Student: How does a binder grip a patch where greasy leucines and isoleucines lie among charged and amide side chains? It has to cover the hydrocarbon without leaving polar groups short of partners. The target is the RNase H domain of the HIV-1 Gag-Pol polyprotein, and the binder is a nanobody, numbered sequentially rather than by an antibody scheme.

The target sequence is: IVGAETFYVDGAANRETKKGKAGYVTDRGRQKVVSLTETTNQKTELQAIHLALQDSGSEVNIVTDSQYALGIIQAQPDKSESEIVNQIIEQLIQKDKVYLSWVPAHKGIGGNEQVDKLVSSGIR

The starting nanobody is: QLQLVESGGGLVQAGGSLRLSCTASGSTYNMGWFRQGPGKEREFVAVIFWSSGRTYYVDSVKGRFTISRDNAKNTLYLQMNSLKSEDTAVYYCAASRGLLYLEKYWGKGTRVTVSS

Backbone model:
């Protein structure tokens, strides 16, 4: 979406400690990282998308390296047993336009590498 | 190409009621209402998921507005009760088609004016 802010989102979790981080960086210089406990890689990836939806305007581009999160959102569920997925649904229905794209992890894609560094710090 | 045609807008006194309708030219995954008041950004009002009937509302209209559907007529309704001057806006019907949240189809809008 031309003119809409682009959020590069990522999450990371440690299997042994179950601690993780979720966050984003944007093409307008914004960034956010939150710490999570009792979490998994999949949950942190969903949380990162939720943060981007919370902090974005009515039109937004979201870039993720998570095929798991992409698949859940593309199925367009109206309800889930997962609280984070329900929160994402509530944000999505309020947007005018959302463009969600996938990129391969660790392939030199600038915003994806920046957010990966932020969420991986102290975790991996 | 999905087309949405709204109707039912008009002038109503505060405390009154109005029912909006929106007819869709084809099948939808969800349909809903947004509104844009004078000098404001367009805001979400309510949505209904077409198959399940699950609904969501913005807090400011809960208890006053009811979204509903008639599957046979492919028509969406918004029953607006206890109207306030703050509800004055152009109301837009919106729909998502199939598996895509990424793009909404929009009607041209119907004007609702709530007078004191």
């Amino acid at each position: 979406i031309v003119g809409a802010e682009t959020f590069y989102v990522d999450g990371a979790a440690n299997r042994e400690t179950k601690k993780g981080k979720a966050g984003y960086v944007t093409d307008r210089g914004r960034q956010k990282v939150v710490s999570l406990t009792e979490t998994t890689n999949q949950k942190t990836e969903l949380q990162a998308i939720h943060l981007a939806l919370q902090d974005s305007g009515s039109e937004v581009n979201i870039v993720t390296d998570s095929q798991y999160a992409l698949g859940i959102i593309q199925a367009q569920p109206d309800k889930s047993e997962s609280e984070i997925v329900n929160q994402i649904i509530e944000q999505l229905i309020q947007k005018d336009k959302v463009y969600l794209s996938w990129v391969p992890a660790h392939k030199g894609i600038g915003g994806n590498e920046q957010v990966d560094k932020l969420v991986s710090s102290g975790i991996r | 190409q999905l087309q949405l045609v709204e109707s039912g807008g008009g002038l109503v006194q505060a405390g009154g009621s109005l029912r909006l309708s929106c007819t869709a030219s084809g099948s939808t995954y969800n349909m809903g209402w947004f509104r844009q008041g004078p000098g404001k950004e367009r805001e979400f009002v309510a949505v209904i998921f077409w198959s399940s009937g699950r609904t969501y509302y913005v807090d400011s209209v809960k208890g006053r507005f009811t979204i509903s559907r008639d599957n046979a007529k492919n028509t969406l309704y918004l029953q607006m009760n206890s109207l306030k001057s703050e509800d004055t806006a152009v109301y837009y019907c919106a729909a998502s088609r199939g598996l895509l949240y990424l793009e909404k189809y929009w009607g041209k809008g119907t004007r609702v004016t709530v007078s004191s």

Tutor: Every structure and change in binding here is predicted, not measured. Each mutant is compared with the parent sequence, meaning the best design so far.

Student: What is the expected outcome of F49H in the nanobody?

Tutor: Binding is likely impaired. Histidine is more polar than phenylalanine, but neither the start nor this mutant has a reliable pose, so contacts cannot explain the result.

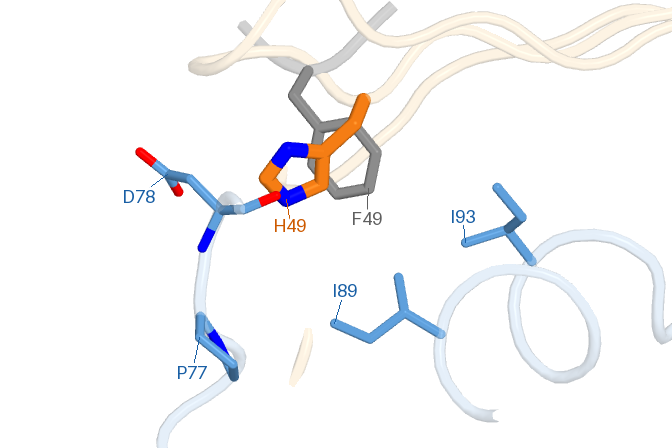
F49H, with the old side chain gray, the new one orange, and target Pro77, Asp78, Ile89 and Ile93 blue. In every panel, a dashed line is a polar contact in that particular model; only those that persist from model to model count as bonds in the text.

Student: What does K104T do to binding?

Tutor: It is predicted to weaken it. A long, positive side chain becomes short and neutral, with the binder's placement still uncertain.

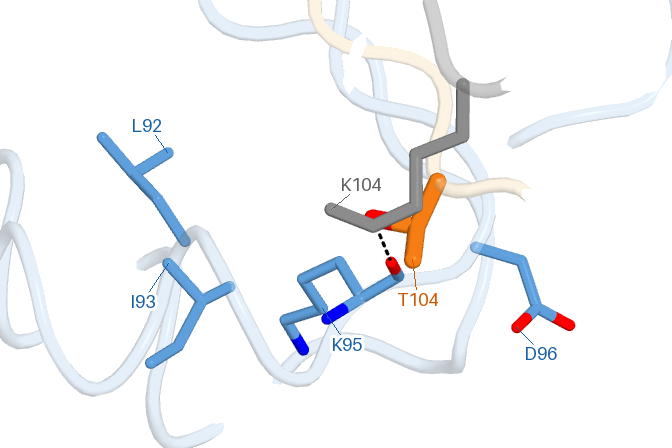
K104T with target Leu92, Ile93, Lys95 and Asp96.

Student: What is the net effect of R54S?

Tutor: A net loss in modelled binding. Serine lacks arginine's reach and charge, though no dependable pose shows whether either matters.

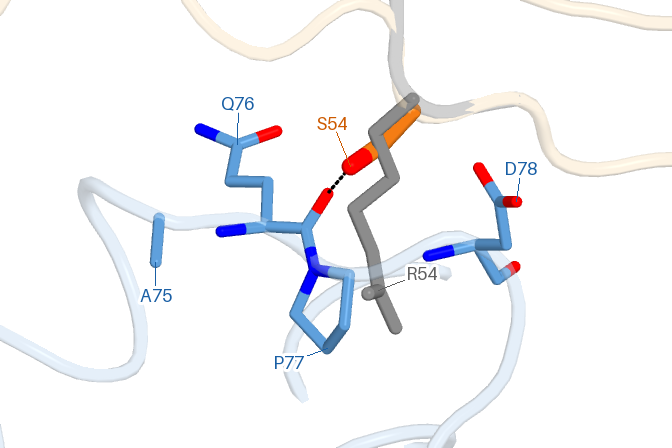
R54S with target Gln76, Pro77 and Asp78, the old binder laid onto the new pose.

Student: How should S52K compare?

Tutor: It likely binds less well. It adds length and positive charge, but its partners are unresolved.

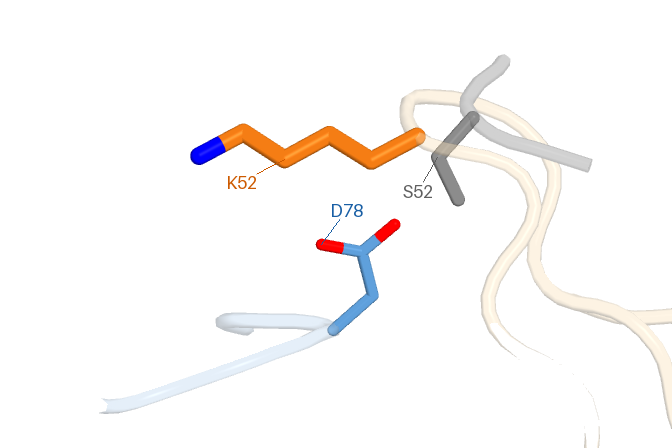
S52K with target Asp78.

Student: What does Y29F do?

Tutor: It weakens predicted binding. Only a hydroxyl is removed, which might cost a hydrogen bond, though the pose is too uncertain to say.

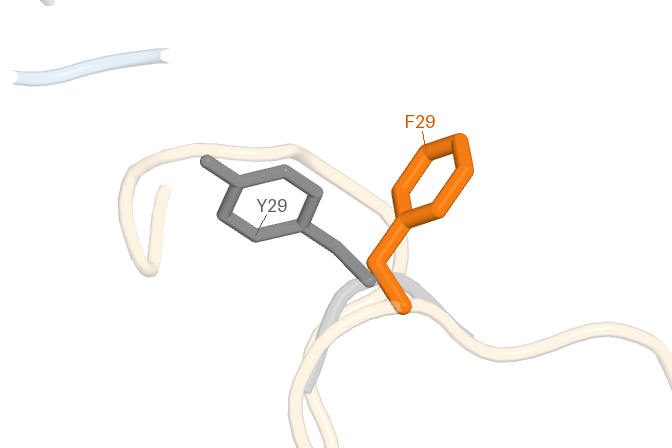
Y29F, the old binder laid onto the new pose, with no target residue near enough to draw.

Student: And the net effect of R54W?

Tutor: A computed loss. A bulky aromatic ring in place of arginine still gives no settled pose, and the start remains the parent sequence.

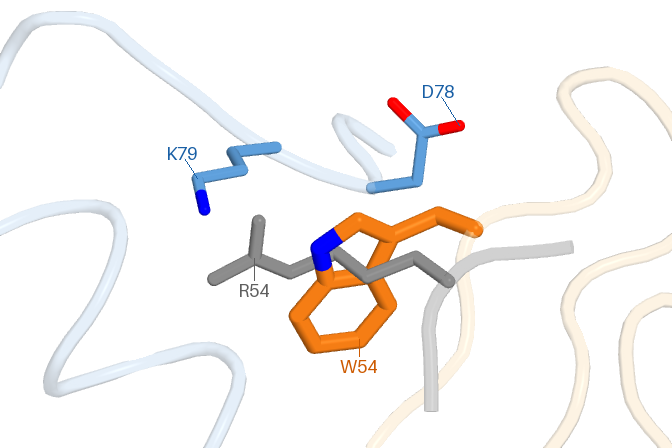
R54W with target Asp78 and Lys79.

Student: What is expected of Y101T?

Tutor: Binding is likely improved, and this becomes the parent sequence. A credible pose now appears, with the backbone of binder Thr101 hydrogen-bonded to that of Val98, in a target strand. Threonine favors an extended backbone, so it may help the loop pair with that strand. Alternatively, the tyrosine ring may have been in the way.

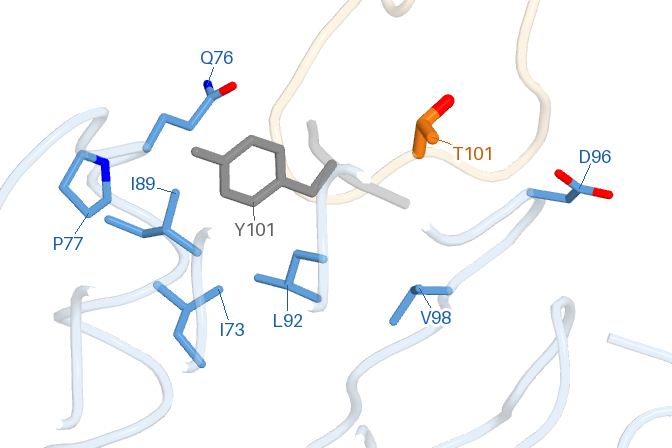
Y101T with target Ile73, Leu92, Asp96 and Val98.

Student: With Thr101 in place, what does L99I do?

Tutor: It weakens modelled binding. Binder Leu99 rests against target Gln76, Pro77, Ile89 and Leu92, and its backbone hydrogen-bonds to Gln76. With isoleucine the pose becomes unreliable. Branching nearer the backbone may fit poorly in this particular arrangement of the loop.

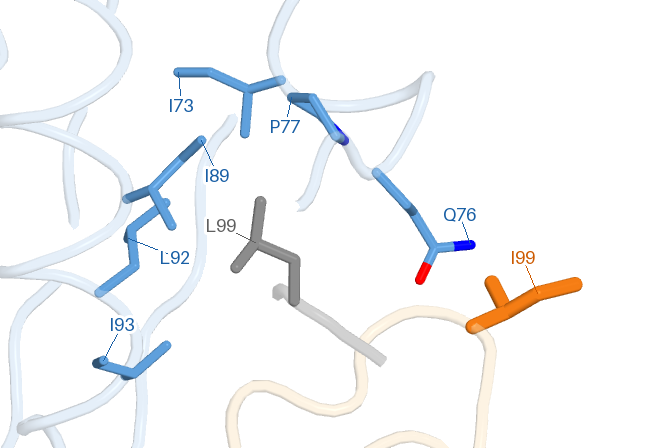
L99I laid onto the earlier pose, with target Gln76, Pro77, Ile89 and Leu92.

Student: What is the net result of L102I?

Tutor: A predicted loss in binding. Binder Leu102 lies against the ring of target Tyr99, whereas the mutant cannot be placed with confidence. Both side chains are greasy and equal in size, so shape is the likelier cause.

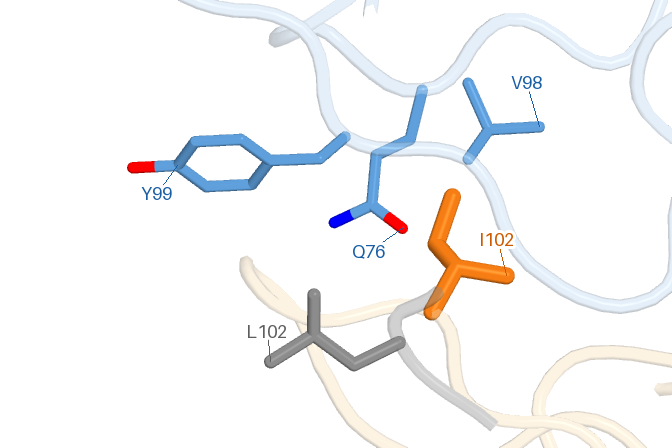
L102I laid onto the earlier pose, with target Gln76, Val98 and Tyr99.

Student: How does L102V compare?

Tutor: Binding is likely comparable, so Leu102 stays. Valine gives up the packing on target Tyr99 and only grazes Asp96, Lys97 and Val98. It branches just as isoleucine does, so branching alone cannot explain the previous loss, and the contacts leave the difference unexplained.

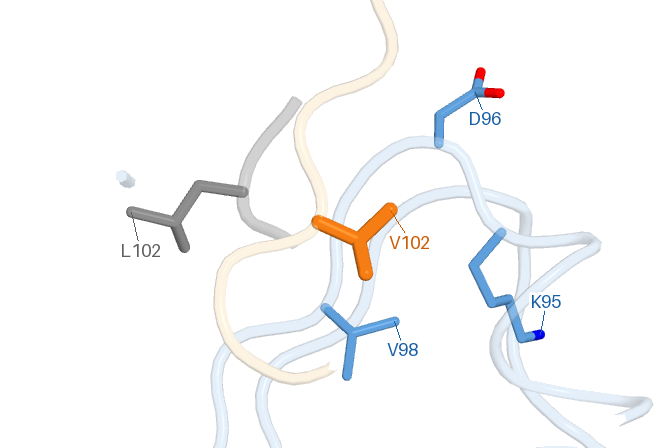
L102V with target Lys95, Asp96 and Val98, the old binder laid onto the new pose.

Student: What does R54S do in this parent sequence?

Tutor: It greatly weakens predicted binding. Binder Arg54 lies against target Asp78 and Lys79, despite sharing the lysine's positive charge. Serine leaves no trustworthy pose, perhaps because it is too short to supply that packing.

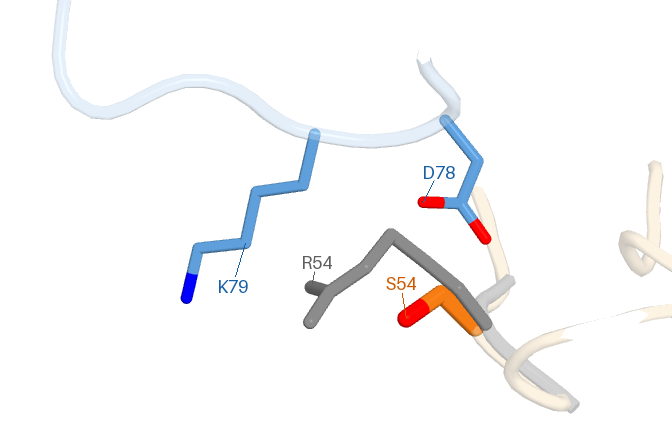
R54S laid onto the earlier pose, with target Asp78 and Lys79.

Student: What is the net effect of reversing the charge, with R54E?

Tutor: A large computed loss, again without a reliable pose. Glutamate could attract target Lys79, but it could also repel neighboring Asp78. One close pair of like charges is a poor guide to what a position needs.

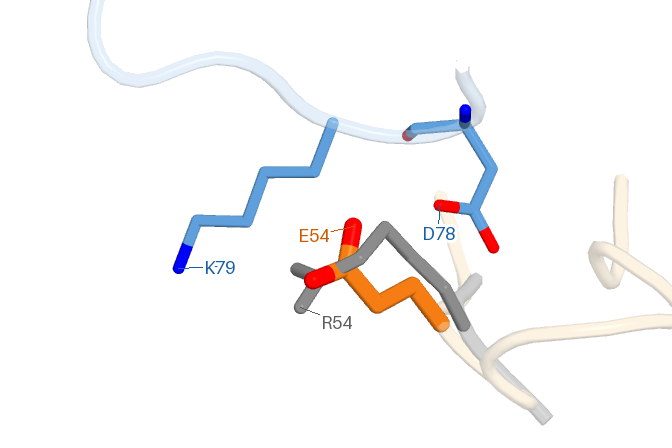
R54E laid onto the earlier pose, with target Asp78 and Lys79.

Student: What should I expect from N30F?

Tutor: Binding is likely much improved, and the change joins Y101T in the parent sequence. Binder Asn30 only brushes Ile93, on a target helix, while Phe30 packs against it, plausibly shielding its hydrocarbon from water.

The wider interface shifts too. Binder Arg54 and Tyr56 gain hydrogen bonds to target Asn86, and binder Leu100 pairs backbone to backbone with the target's own Leu100. Meanwhile, binder Tyr29 loses its hydrogen bond and packing with target Gln76, and binder Phe34 leaves target Gln94. The benefit may therefore extend beyond the new ring's own contact.

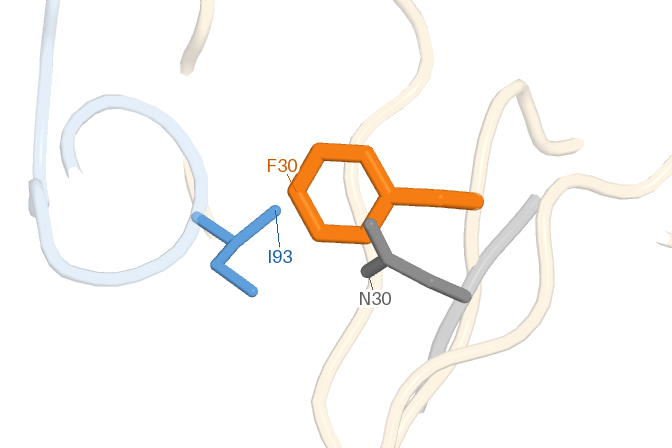
N30F with target Ile93.

Student: What does L100F do to binding?

Tutor: Nothing notable; predicted binding holds steady, and leucine stays. Binder Leu100 touches target Leu70, Ile73, Gln74 and Leu100. Phenylalanine keeps the packing on target Ile73 and Leu100 but loses the rest, including the backbone hydrogen bond. Its larger surface may compensate.

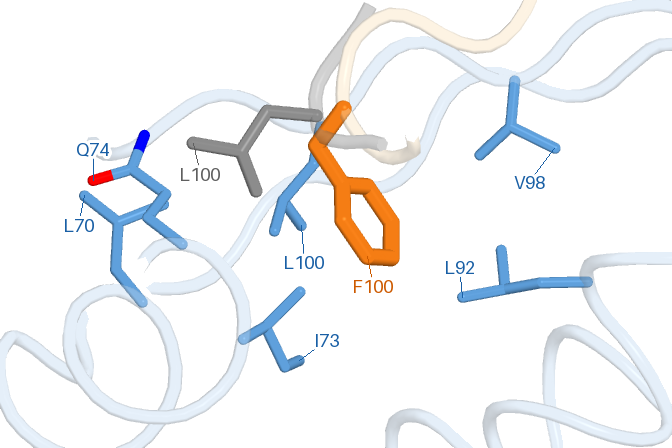
L100F with target Leu70, Ile73, Gln74 and Leu100.

Student: And the net effect of F49D?

Tutor: A large loss in expected binding. Binder Phe49 covers target Ile89 and Ile93, and with aspartate no convincing pose remains. Burying a charge against hydrocarbon is costly. A need for a nonpolar side chain here would also fit the earlier histidine result.

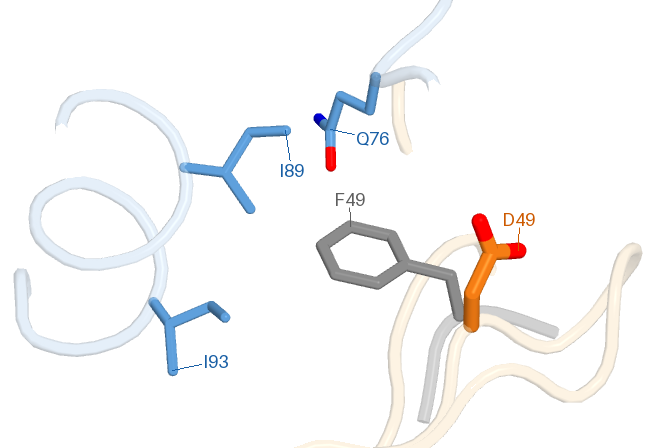
F49D laid onto the earlier pose, with target Gln76, Ile89 and Ile93.

Student: How does L99I compare with the current parent sequence?

Tutor: Binding is likely much improved, and the change is kept. Leucine and isoleucine both sit against target Leu92, so the local contact does not explain it. Elsewhere, binder Phe44 and Lys104 gain packing on target Gln94, while binder Arg54 loses its hydrogen bond to target Asn86.

The same change is unfavorable in the earlier parent sequence, which differs only in having Asn30. Phe30 may seat the binder so that isoleucine's shape becomes useful.

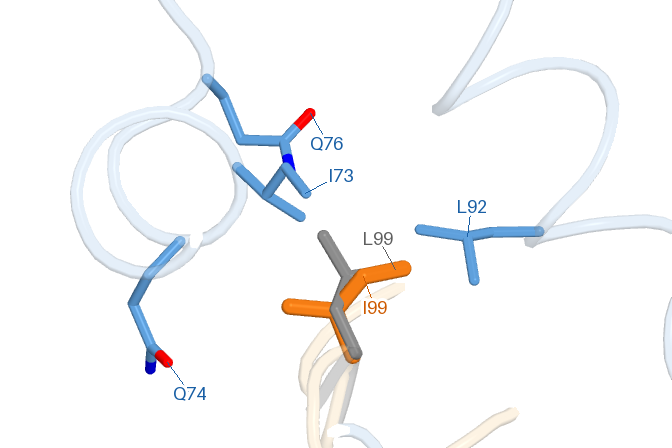
L99I with target Ile73, Gln74, Gln76 and Leu92.

Student: Which design ranks best overall?

Tutor: The one carrying N30F, L99I and Y101T, which has a confidently modelled interface and is predicted to bind far better than the start.

Its sequence is: QLQLVESGGGLVQAGGSLRLSCTASGSTYFMGWFRQGPGKEREFVAVIFWSSGRTYYVDSVKGRFTISRDNAKNTLYLQMNSLKSEDTAVYYCAASRGILTLEKYWGKGTRVTVSS

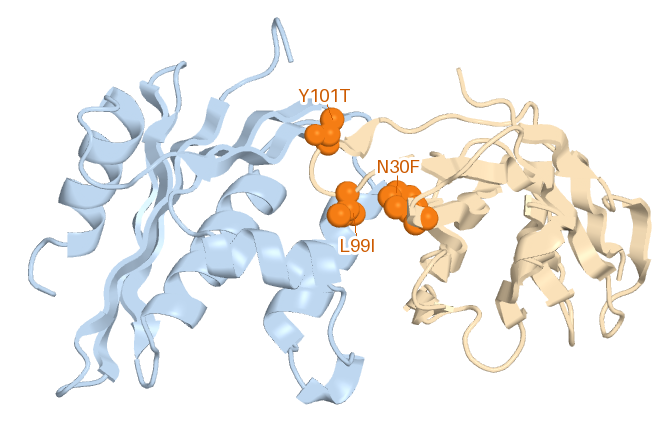
The whole final complex, with the target pale blue, the binder pale orange, and the side chains changed by N30F, L99I and Y101T as orange spheres.

Student: So what does this target want from a binder?

Tutor: The predictions favor nonpolar cover for its helices. Binder Phe30, Phe44 and Val47 gather on target Ile93, binder Phe49 and Tyr56 on target Ile89, and binder Ile99 and Leu102 on target Leu92. Binder Leu100 covers target Leu70 and Ile73.

They also favor a loop that can pair with the target's backbone. Binder Leu100, Leu102 and Lys104 bond this way to target Leu100, Val98 and Asp96, respectively. Within that loop, threonine is preferred to tyrosine at position 101, where it now rests on target Tyr99.

Around these, the models favor long side chains with polar tips. Binder Tyr29 hydrogen-bonds to target Gln76 and the Gln74 backbone, and binder Tyr56 to target Asn86. Binder Arg54 reaches the backbone of target Pro77, and binder Lys104 that of target Ile93, Gln94 and Lys95.

On the binder, the predictions argue against a polar or charged residue at 49, and against serine, glutamate or tryptophan at 54. They also disfavor Phe29, Lys52, Ile102 and Thr104, for less clear reasons. Even leucine and isoleucine should not be assumed interchangeable, since the preferred shape can depend on the rest of the interface.